Student: The target is an alpha hydrolase from Euryarchaeota: MRTAVLFSGGKDSSLSALMLSKYFEVELLTFTFGLSQNWRSAERSAKRLGLPHKKIDFGSGVIEEATDMMIKDAFPRNGLNLVHKKALEIVANRRFLSTSAKEYEIIADGTRRDDISPQLTLAEVRSLEDSYGVHYVRPLLGFGRKLIDELAGRFFIVSEGENLPERADYEGEIRCYMRENYDEEMVEKIFPSRHVHSRVLGLKSCRSFNSGATFGST

The starting binder is a 64-residue minibinder: MSKEELRKEKKEIYKKLAKIIRDFLPEVFGFNGGIKILDKLIEISDTKDDDEVQQMKQKVISAL

Modelled complex:
Amino acid sequence: MRTAVLFSGGKDSSLSALMLSKYFEVELLTFTFGLSQNWRSAERSAKRLGLPHKKIDFGSGVIEEATDMMIKDAFPRNGLNLVHKKALEIVANRRFLSTSAKEYEIIADGTRRDDISPQLTLAEVRSLEDSYGVHYVRPLLGFGRKLIDELAGRFFIVSEGENLPERADYEGEIRCYMRENYDEEMVEKIFPSRHVHSRVLGLKSCRSFNSGATFGST
Amino acid sequence: MSKEELRKEKKEIYKKLAKIIRDFLPEVFGFNGGIKILDKLIEISDTKDDDEVQQMKQKVISAL
């Protein structure tokens, strides 16, 4: 089954992709509003993971609708859920031109147990799946932060920080849009000022586990 | 695609996800943590009443 993983290049989406790649044909998808080249940081991470990658454009109107909702709410949750639901619908509707067959049977992301947003309700998931004839899969939904950090530490080389450049998640471009169309005070009102982000730089070397070319047991 | 075909595919996908969870569990999880993750997976799959899914759950628990 062909599987699209919504991919930011962080620990959560990278771990979800690695797990699913055991049984499914995984392709990594990074969405952009067309406001930056930040999606290229996720492309680099995908290449280092050895998984195929595509950039997908939201098209016009999505970022405006999401930001209007965030401003009305004074909180990002509903706007992020709207954006994420739109991303899922775009992927679910993709077809091969030649056969009209679904491009993906499975759509997945890195959503975990303690995520506040984006997170679809079970009813929203059923509606998406029934409407498009696809499966939306969240392999990490039972996983907490501690467990994900442990697994990510075993499999990935990870960089972490508050000031990671070229963020490939939805928030990165939304912040840029708000700065240009409002001000920094609006951004700080909507989004937390401090947030630790991760970037997966690649898989840990198999040479340390499989090869005698590096020092083994001695 | 019919609703019946979609449900059949979902069941097969979630049986594979249970095997993935099993393969990751022995190295990292405590027994109770692994059971909670598997139960959440079954809940979100909407397959808890399926005999094959419950049988797979018991096999994964027995491997813990």
């Amino acid at each position: 089954m062909r599987t699209a993983v919504l991919f930011s290049g962080g620990k959560d989406s990278s771990l979800s992709a690695l797990m699913l790649s055991k049984y499914f044909e995984v392709e990594l998808l990074t969405f952009t509003f067309g406001l930056s080249q930040n999606w290229r940081s996720a492309e680099r991470s995908a290449k280092r993971l050895g998984l195929p990658h595509k950039k997908i454009d939201f098209g016009s109107g999505v970022i405006e609708e999401a930001t209007d909702m965030m401003i009305k709410d004074a909180f990002p949750r509903n706007g992020l859920n709207l954006v994420h639901k739109k991303a899922l619908e775009i992927v679910a509707n993709r077809r091969f031109l030649s056969t009209s067959a679904k491009e993906y049977e499975i759509i997945a992301d890195g959503t975990r147990r303690d995520d506040i947003s984006p997170q679809l309700t079970l009813a929203e998931v059923r509606s998406l799946e029934d409407s498009y004839g696809v499966h939306y899969v969240r392999p990490l939904l039972g996983f907490g932060r501690k467990l994900i950090d442990e697994l990510a530490g075993r499999f990935f080389i990870v960089s972490e920080g508050e000031n990671l450049p070229e963020r490939a998640d939805y928030e990165g471009e939304i912040r840029c849009y708000m700065r240009e169309n409002y001000d920094e005070e609006m951004v700080e009102k909507i989004f937390p000022s401090r947030h630790v982000h991760s970037r997966v730089l690649g898989l840990k070397s198999c040479r340390s586990f499989n090869s005698g070319a590096t020092f083994g047991s001695t | 695609m019919s609703k019946e075909e979609l449900r059949k595919e979902k069941k097969e996908i979630y049986k594979k996800l249970a095997k993935i969870i099993r393969d990751f569990l022995p190295e990292v999880f405590g027994f109770n943590g692994g059971i909670k993750i598997l139960d959440k997976l079954i809940e979100i799959s909407d397959t808890k009443d399926d005999d094959e899914v419950q049988q797979m759950k018991q096999k994964v628990i027995s491997a813990l």

Where do they meet?

Tutor: The binder's first helix lies along target Met19, Tyr23, His135 and Val137. The following loop reaches target Leu147, and the second helix covers target Leu141 to Phe143. All structures and outcomes here are computed predictions, unchecked by experiment. Each trial alters the parent sequence, the best binder so far, and only an improvement replaces it.

Student: If the binder carried Asp23Glu and Phe24Met, in its first helix, would its predicted binding get stronger?

Tutor: No, it would stay about the same. Glu23 preserves the salt bridge to target Lys22. Met24 trades the ring's contacts with target Met19 and Phe155 for Leu151 and Phe209, plausibly an even hydrophobic exchange.

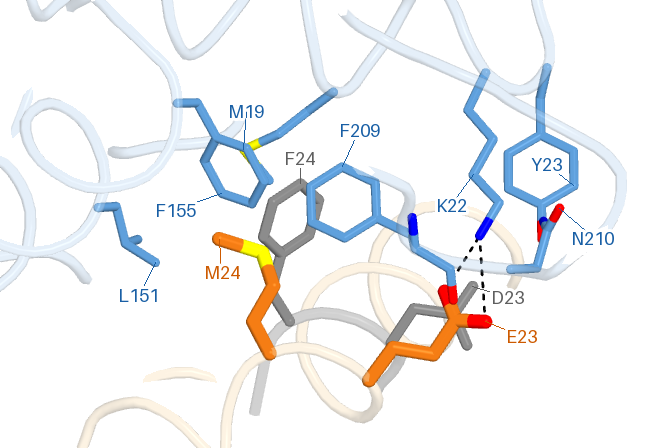
Phe24Met and Asp23Glu near target Met19, Lys22, Leu151 and Phe155, with old side chains gray, new ones orange and target residues blue. These views use one predicted model apiece and draw its polar contacts as dashes; the text follows the consensus of the predictions, so the two can differ.

Student: Is Lys36Glu, in the second helix, predicted to bind worse than the parent sequence?

Tutor: Yes, worse. Lys36 has no lasting target contact, while Glu36 gains a salt bridge to target Arg113, so the contacts don't explain the loss.

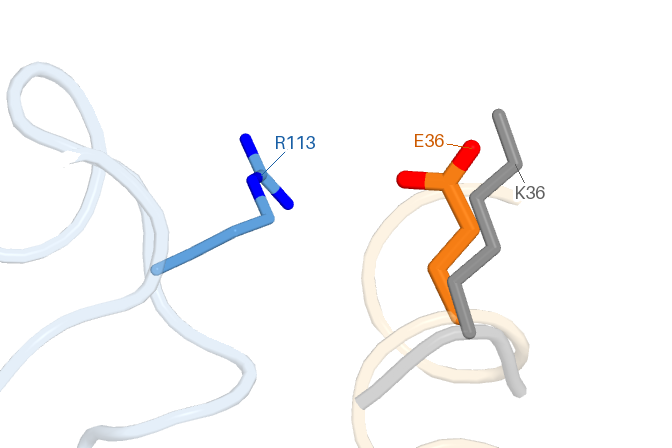
Lys36Glu beside target Arg113.

Student: Would Leu17Lys, Ile20Leu and Asp46Glu be expected to raise or lower binding?

Tutor: Lower it sharply, with no reliable placement of the binder. In the parent sequence, Leu17 rests on target Val137, Ile20 on target Met19 and Tyr23, and Asp46 pairs with target Arg126. Burying a lysine could be costly, though no substitution is isolated.

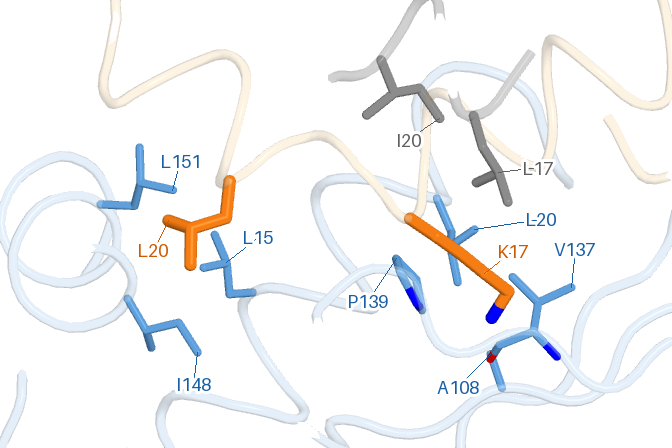
Ile20Leu and Leu17Lys overlaid on the parent pose, near target Leu20, Val137 and Pro139.

Student: How would you categorise the predicted effect of Lys10Ile, Lys19Leu and Phe24Tyr on affinity?

Tutor: Strongly affinity-reducing, and the pose becomes uncertain. Ile10 cannot keep lysine's salt bridge to target Glu129, Leu19 replaces a lysine lying against target Tyr23, and Tyr24 brings a hydroxyl to a greasy patch. Any could contribute.

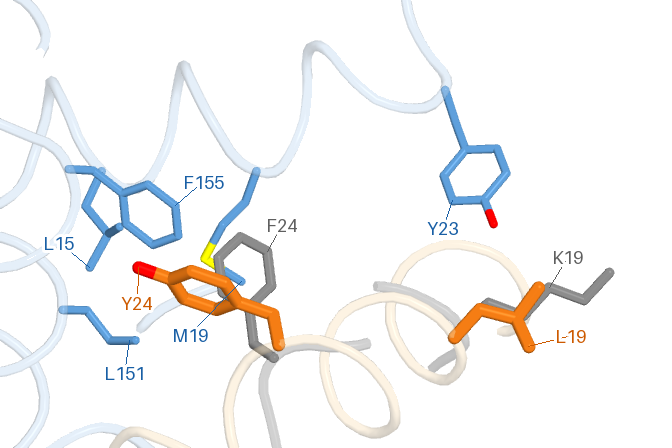
Phe24Tyr and Lys19Leu overlaid on the parent pose, near target Met19, Tyr23 and Phe155.

Student: Does Ile37Asn bind less well in the prediction?

Tutor: Yes, less well. Ile37, in the second helix, covers target Gly142 and Phe143; polar Asn37 doesn't. The binder shifts, and its Lys40 and Ile44 leave target Leu141, suggesting that isoleucine anchors this helix.

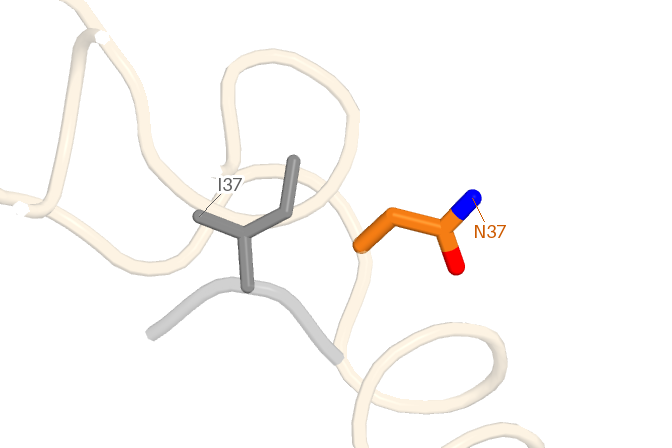
Ile37Asn, with the old binder overlaid on the new pose and no target residue close enough to draw.

Student: With Leu6Lys and Lys16Met, would predicted binding strengthen?

Tutor: No, it would weaken greatly, leaving no dependable pose. In the parent sequence, Leu6 touches target Gly133 and His135, and Lys16 lies against target Tyr23 and Phe24. Adding a charge at one spot or removing it at the other might be responsible.

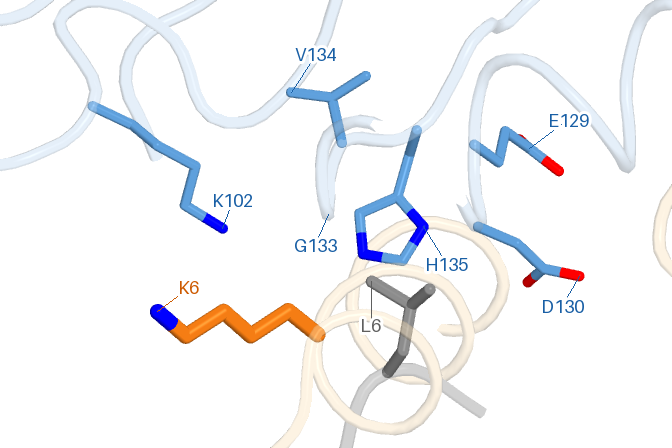
Leu6Lys overlaid on the parent pose, near target Glu129, Gly133 and His135.

Student: Is the Leu17Ala, Glu27Leu variant a worse predicted binder?

Tutor: Yes, far worse, and it cannot be placed with confidence. Glu27, in the loop, only grazes target Arg154, so I suspect alanine's shorter reach toward target Val137, although the pair cannot be separated.

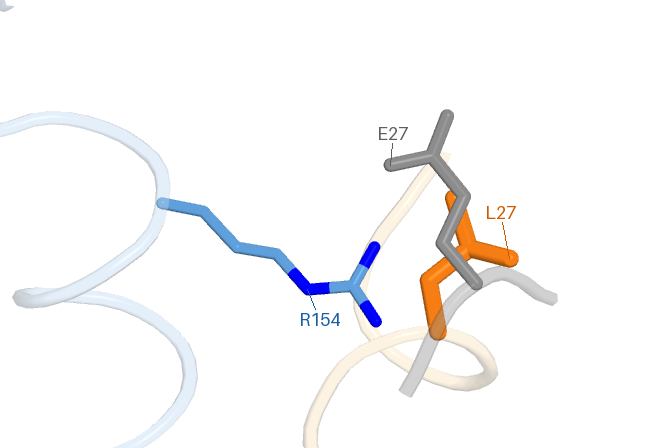
Glu27Leu overlaid on the parent pose, beside target Arg154.

Student: Should Asp23Glu alone raise or lower binding?

Tutor: Neither; predicted binding is essentially unchanged. Both acids reach target Lys22, so the extra length seems unimportant.

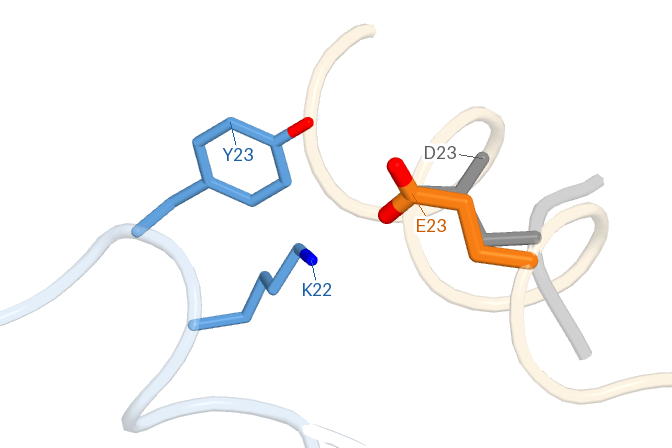
Asp23Glu beside target Lys22 and Tyr23.

Student: Which category do you expect for Leu6Phe with Leu41Val?

Tutor: Affinity-neutral, as modelled. Phe6 keeps target Gly133 and His135 and adds Glu129 and Val134, while neither residue at binder position 41 holds a contact. Broader packing brings no evident gain in this pair.

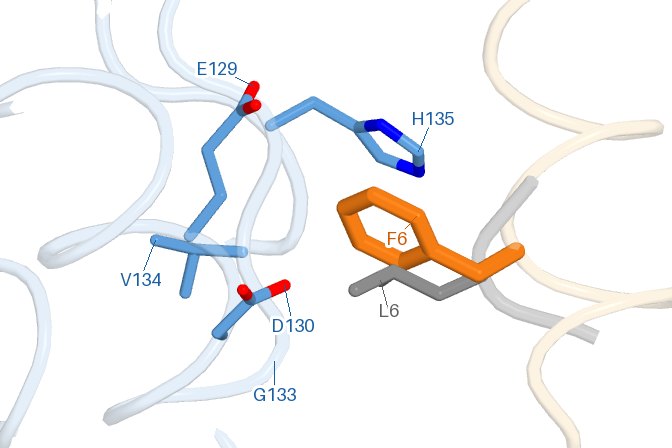
Leu6Phe near target Glu129, Gly133, Val134 and His135.

Student: Is Leu6Lys alone computed to bind less well?

Tutor: Yes, less well. Lys6 gains a salt bridge to target Asp130 and a hydrogen bond to the backbone of target Glu129, but abandons leucine's packing, and binder Asp46 loses its salt bridge. Exposed polar bonds may be poor compensation. The drop is smaller than with Lys16Met included, implicating that substitution too.

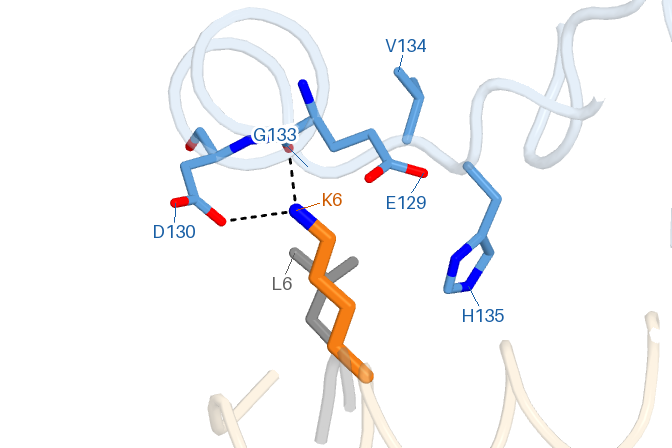
Leu6Lys near target Glu129, Asp130 and His135.

Student: Would Leu6Phe with Ile44Asp strengthen predicted binding?

Tutor: Yes, and this becomes the parent sequence. Phe6 spreads out as before. Ile44, in the second helix, touches only target Leu141; Asp44 retains that, adding a salt bridge to target Arg138 and a backbone hydrogen bond with target Arg126. Since Phe6 appeared in a neutral pair, the acid probably helps, though it isn't tested alone.

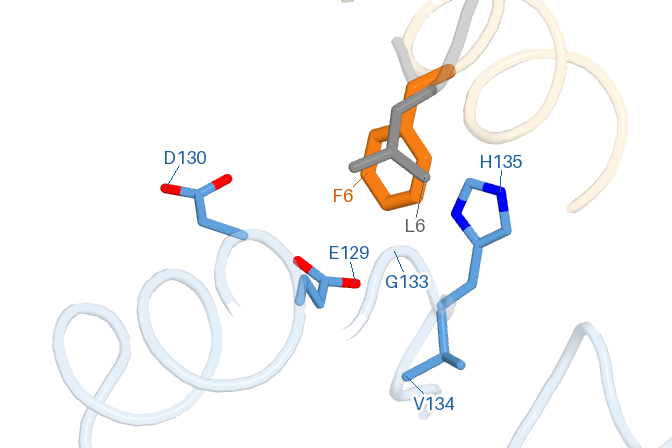
Leu6Phe against target Glu129, Gly133, Val134 and His135.

Student: Are Lys10Tyr and Asp44Tyr together worse for predicted binding?

Tutor: Yes, worse. Tyr10 gives up the salt bridge to target Glu129 and merely brushes His135. Tyr44 lies against target Leu122, Arg138 and Leu141 but loses aspartate's polar bonds. These positions appear to suit charges better than rings.

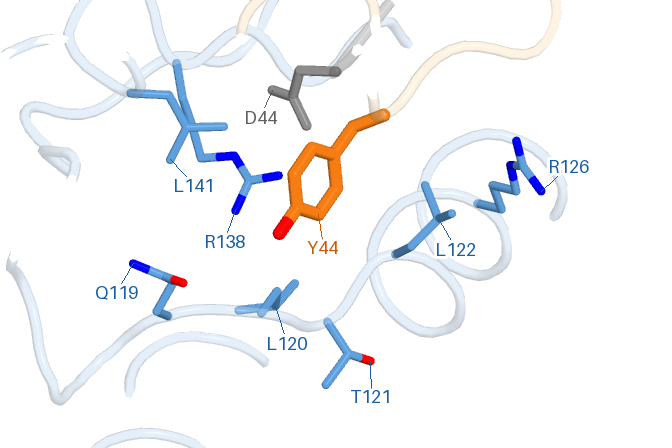
Asp44Tyr near target Leu122, Arg126, Arg138 and Leu141.

Student: Which way should Phe6Asn, Phe24Trp and Ile37Arg move binding?

Tutor: Down, most likely. Trp24 reaches additional target leucines, but Asn6 scarcely meets target His135, Arg37 loses target Gly142 and Phe143, and the pose shifts. Lost packing at either position could mask any benefit from tryptophan.

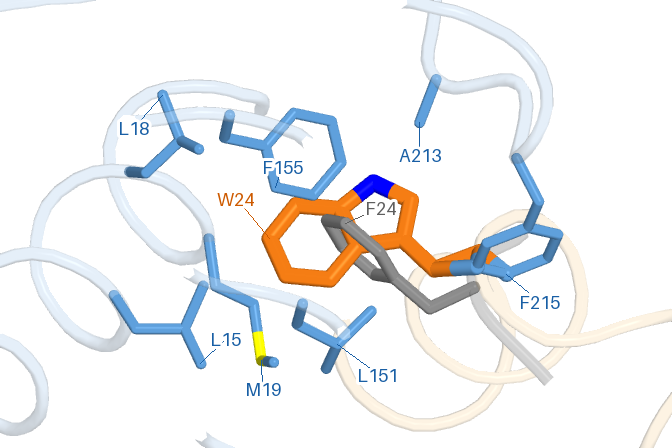
Phe24Trp among target Leu15, Leu18, Met19, Leu151 and Phe155.

Student: How would you categorise Glu9His, Val28Tyr and Leu41Val?

Tutor: Affinity-enhancing in the prediction, so all three join the parent sequence. His9 exchanges a hydrogen bond to target His135 for contact with target Met1, while binder Lys10 now bonds to that histidine. In the loop, Tyr28 gives up valine's contacts with target Leu147 and Leu151 but hydrogen-bonds to Glu150. Val41 just skims the target. The new hydrogen bonds may help, but no single substitution can take the credit.

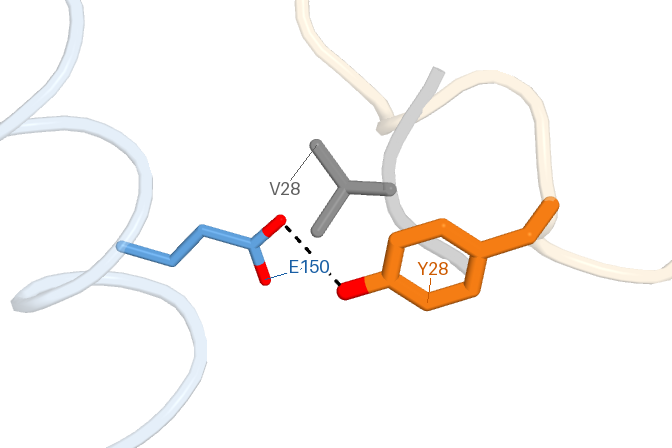
Val28Tyr beside target Glu150, with the old binder overlaid on the new pose.

Student: Is binding predicted to be poorer with Ile37Thr, Asp46Leu and Leu64Ile?

Tutor: Yes, much poorer, and the binder shifts. Thr37 loses target Gly142 and Phe143, and Leu46 forfeits the salt bridge to target Arg126. The terminal residue hardly touches the target either way, making the other two likelier causes.

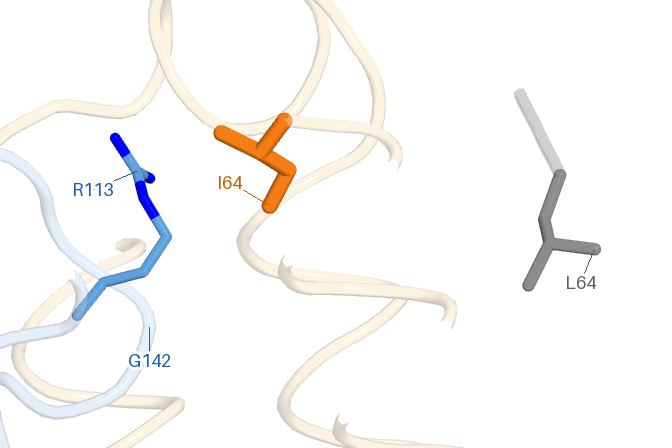
Leu64Ile near target Arg113 and Gly142, with the old binder overlaid on the new pose.

Student: If it carried Phe6Ala, Phe29Leu and Val41Leu, would predicted binding get stronger?

Tutor: No, it would weaken. Leu29 still meets target Leu147, and Leu41 loses only glancing contacts. Ala6 gives up nearly all the ring's packing on target Gly133 to His135, so it is my main suspect.

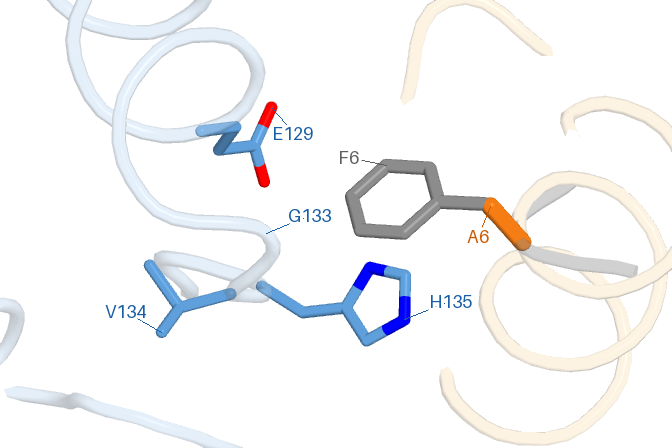
Phe6Ala near target Gly133, Val134 and His135.

Student: Is Thr47Leu, in the loop after the second helix, worse in the prediction?

Tutor: No, it is better, and it is kept. Neither residue makes a lasting target contact, and binder His9 and Tyr14 lose theirs with target Met1 and Val137, so the contacts leave this gain unexplained.

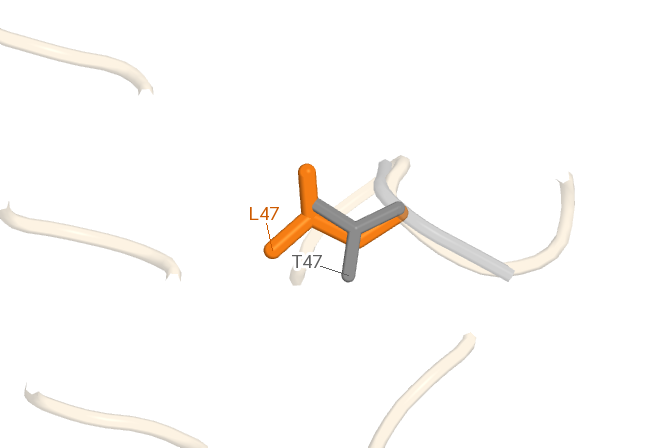
Thr47Leu, with no target residue close enough to draw.

Student: Which design is best overall?

Tutor: The one carrying Leu6Phe, Glu9His, Val28Tyr, Leu41Val, Ile44Asp and Thr47Leu: MSKEEFRKHKKEIYKKLAKIIRDFLPEYFGFNGGIKILDKVIEDSDLKDDDEVQQMKQKVISAL

Its predicted binding is far better than the starting binder's, and its interface is confidently modelled.

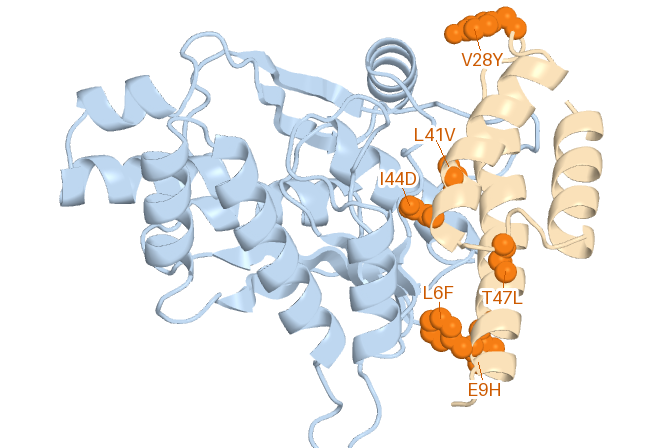
The final complex, with the target pale blue, the binder pale orange and side chains that differ from the start as orange spheres.

Student: What does this target want from a binder?

Tutor: The predictions favor a hydrophobic center: binder Leu17 by target Pro139, Ile20 and Phe24 by target Met19, and Ile37 on target Gly142 and Phe143. Binder position 6 suits leucine or phenylalanine against target His135.

Around these, they favor complementary polar groups: binder Lys10 for target Glu129, either acid at 23 for target Lys22, Asp44 and Asp46 for target Arg138 and Arg126, and possibly Tyr28 for target Glu150. Many of these preferences are inferred from combined substitutions.

They disfavor polar residues at binder position 37, small or polar ones at 6, and probably shrinking or charging Leu17 or replacing Lys16. An added salt bridge is no guarantee of better predicted binding, as Lys36Glu and Leu6Lys show.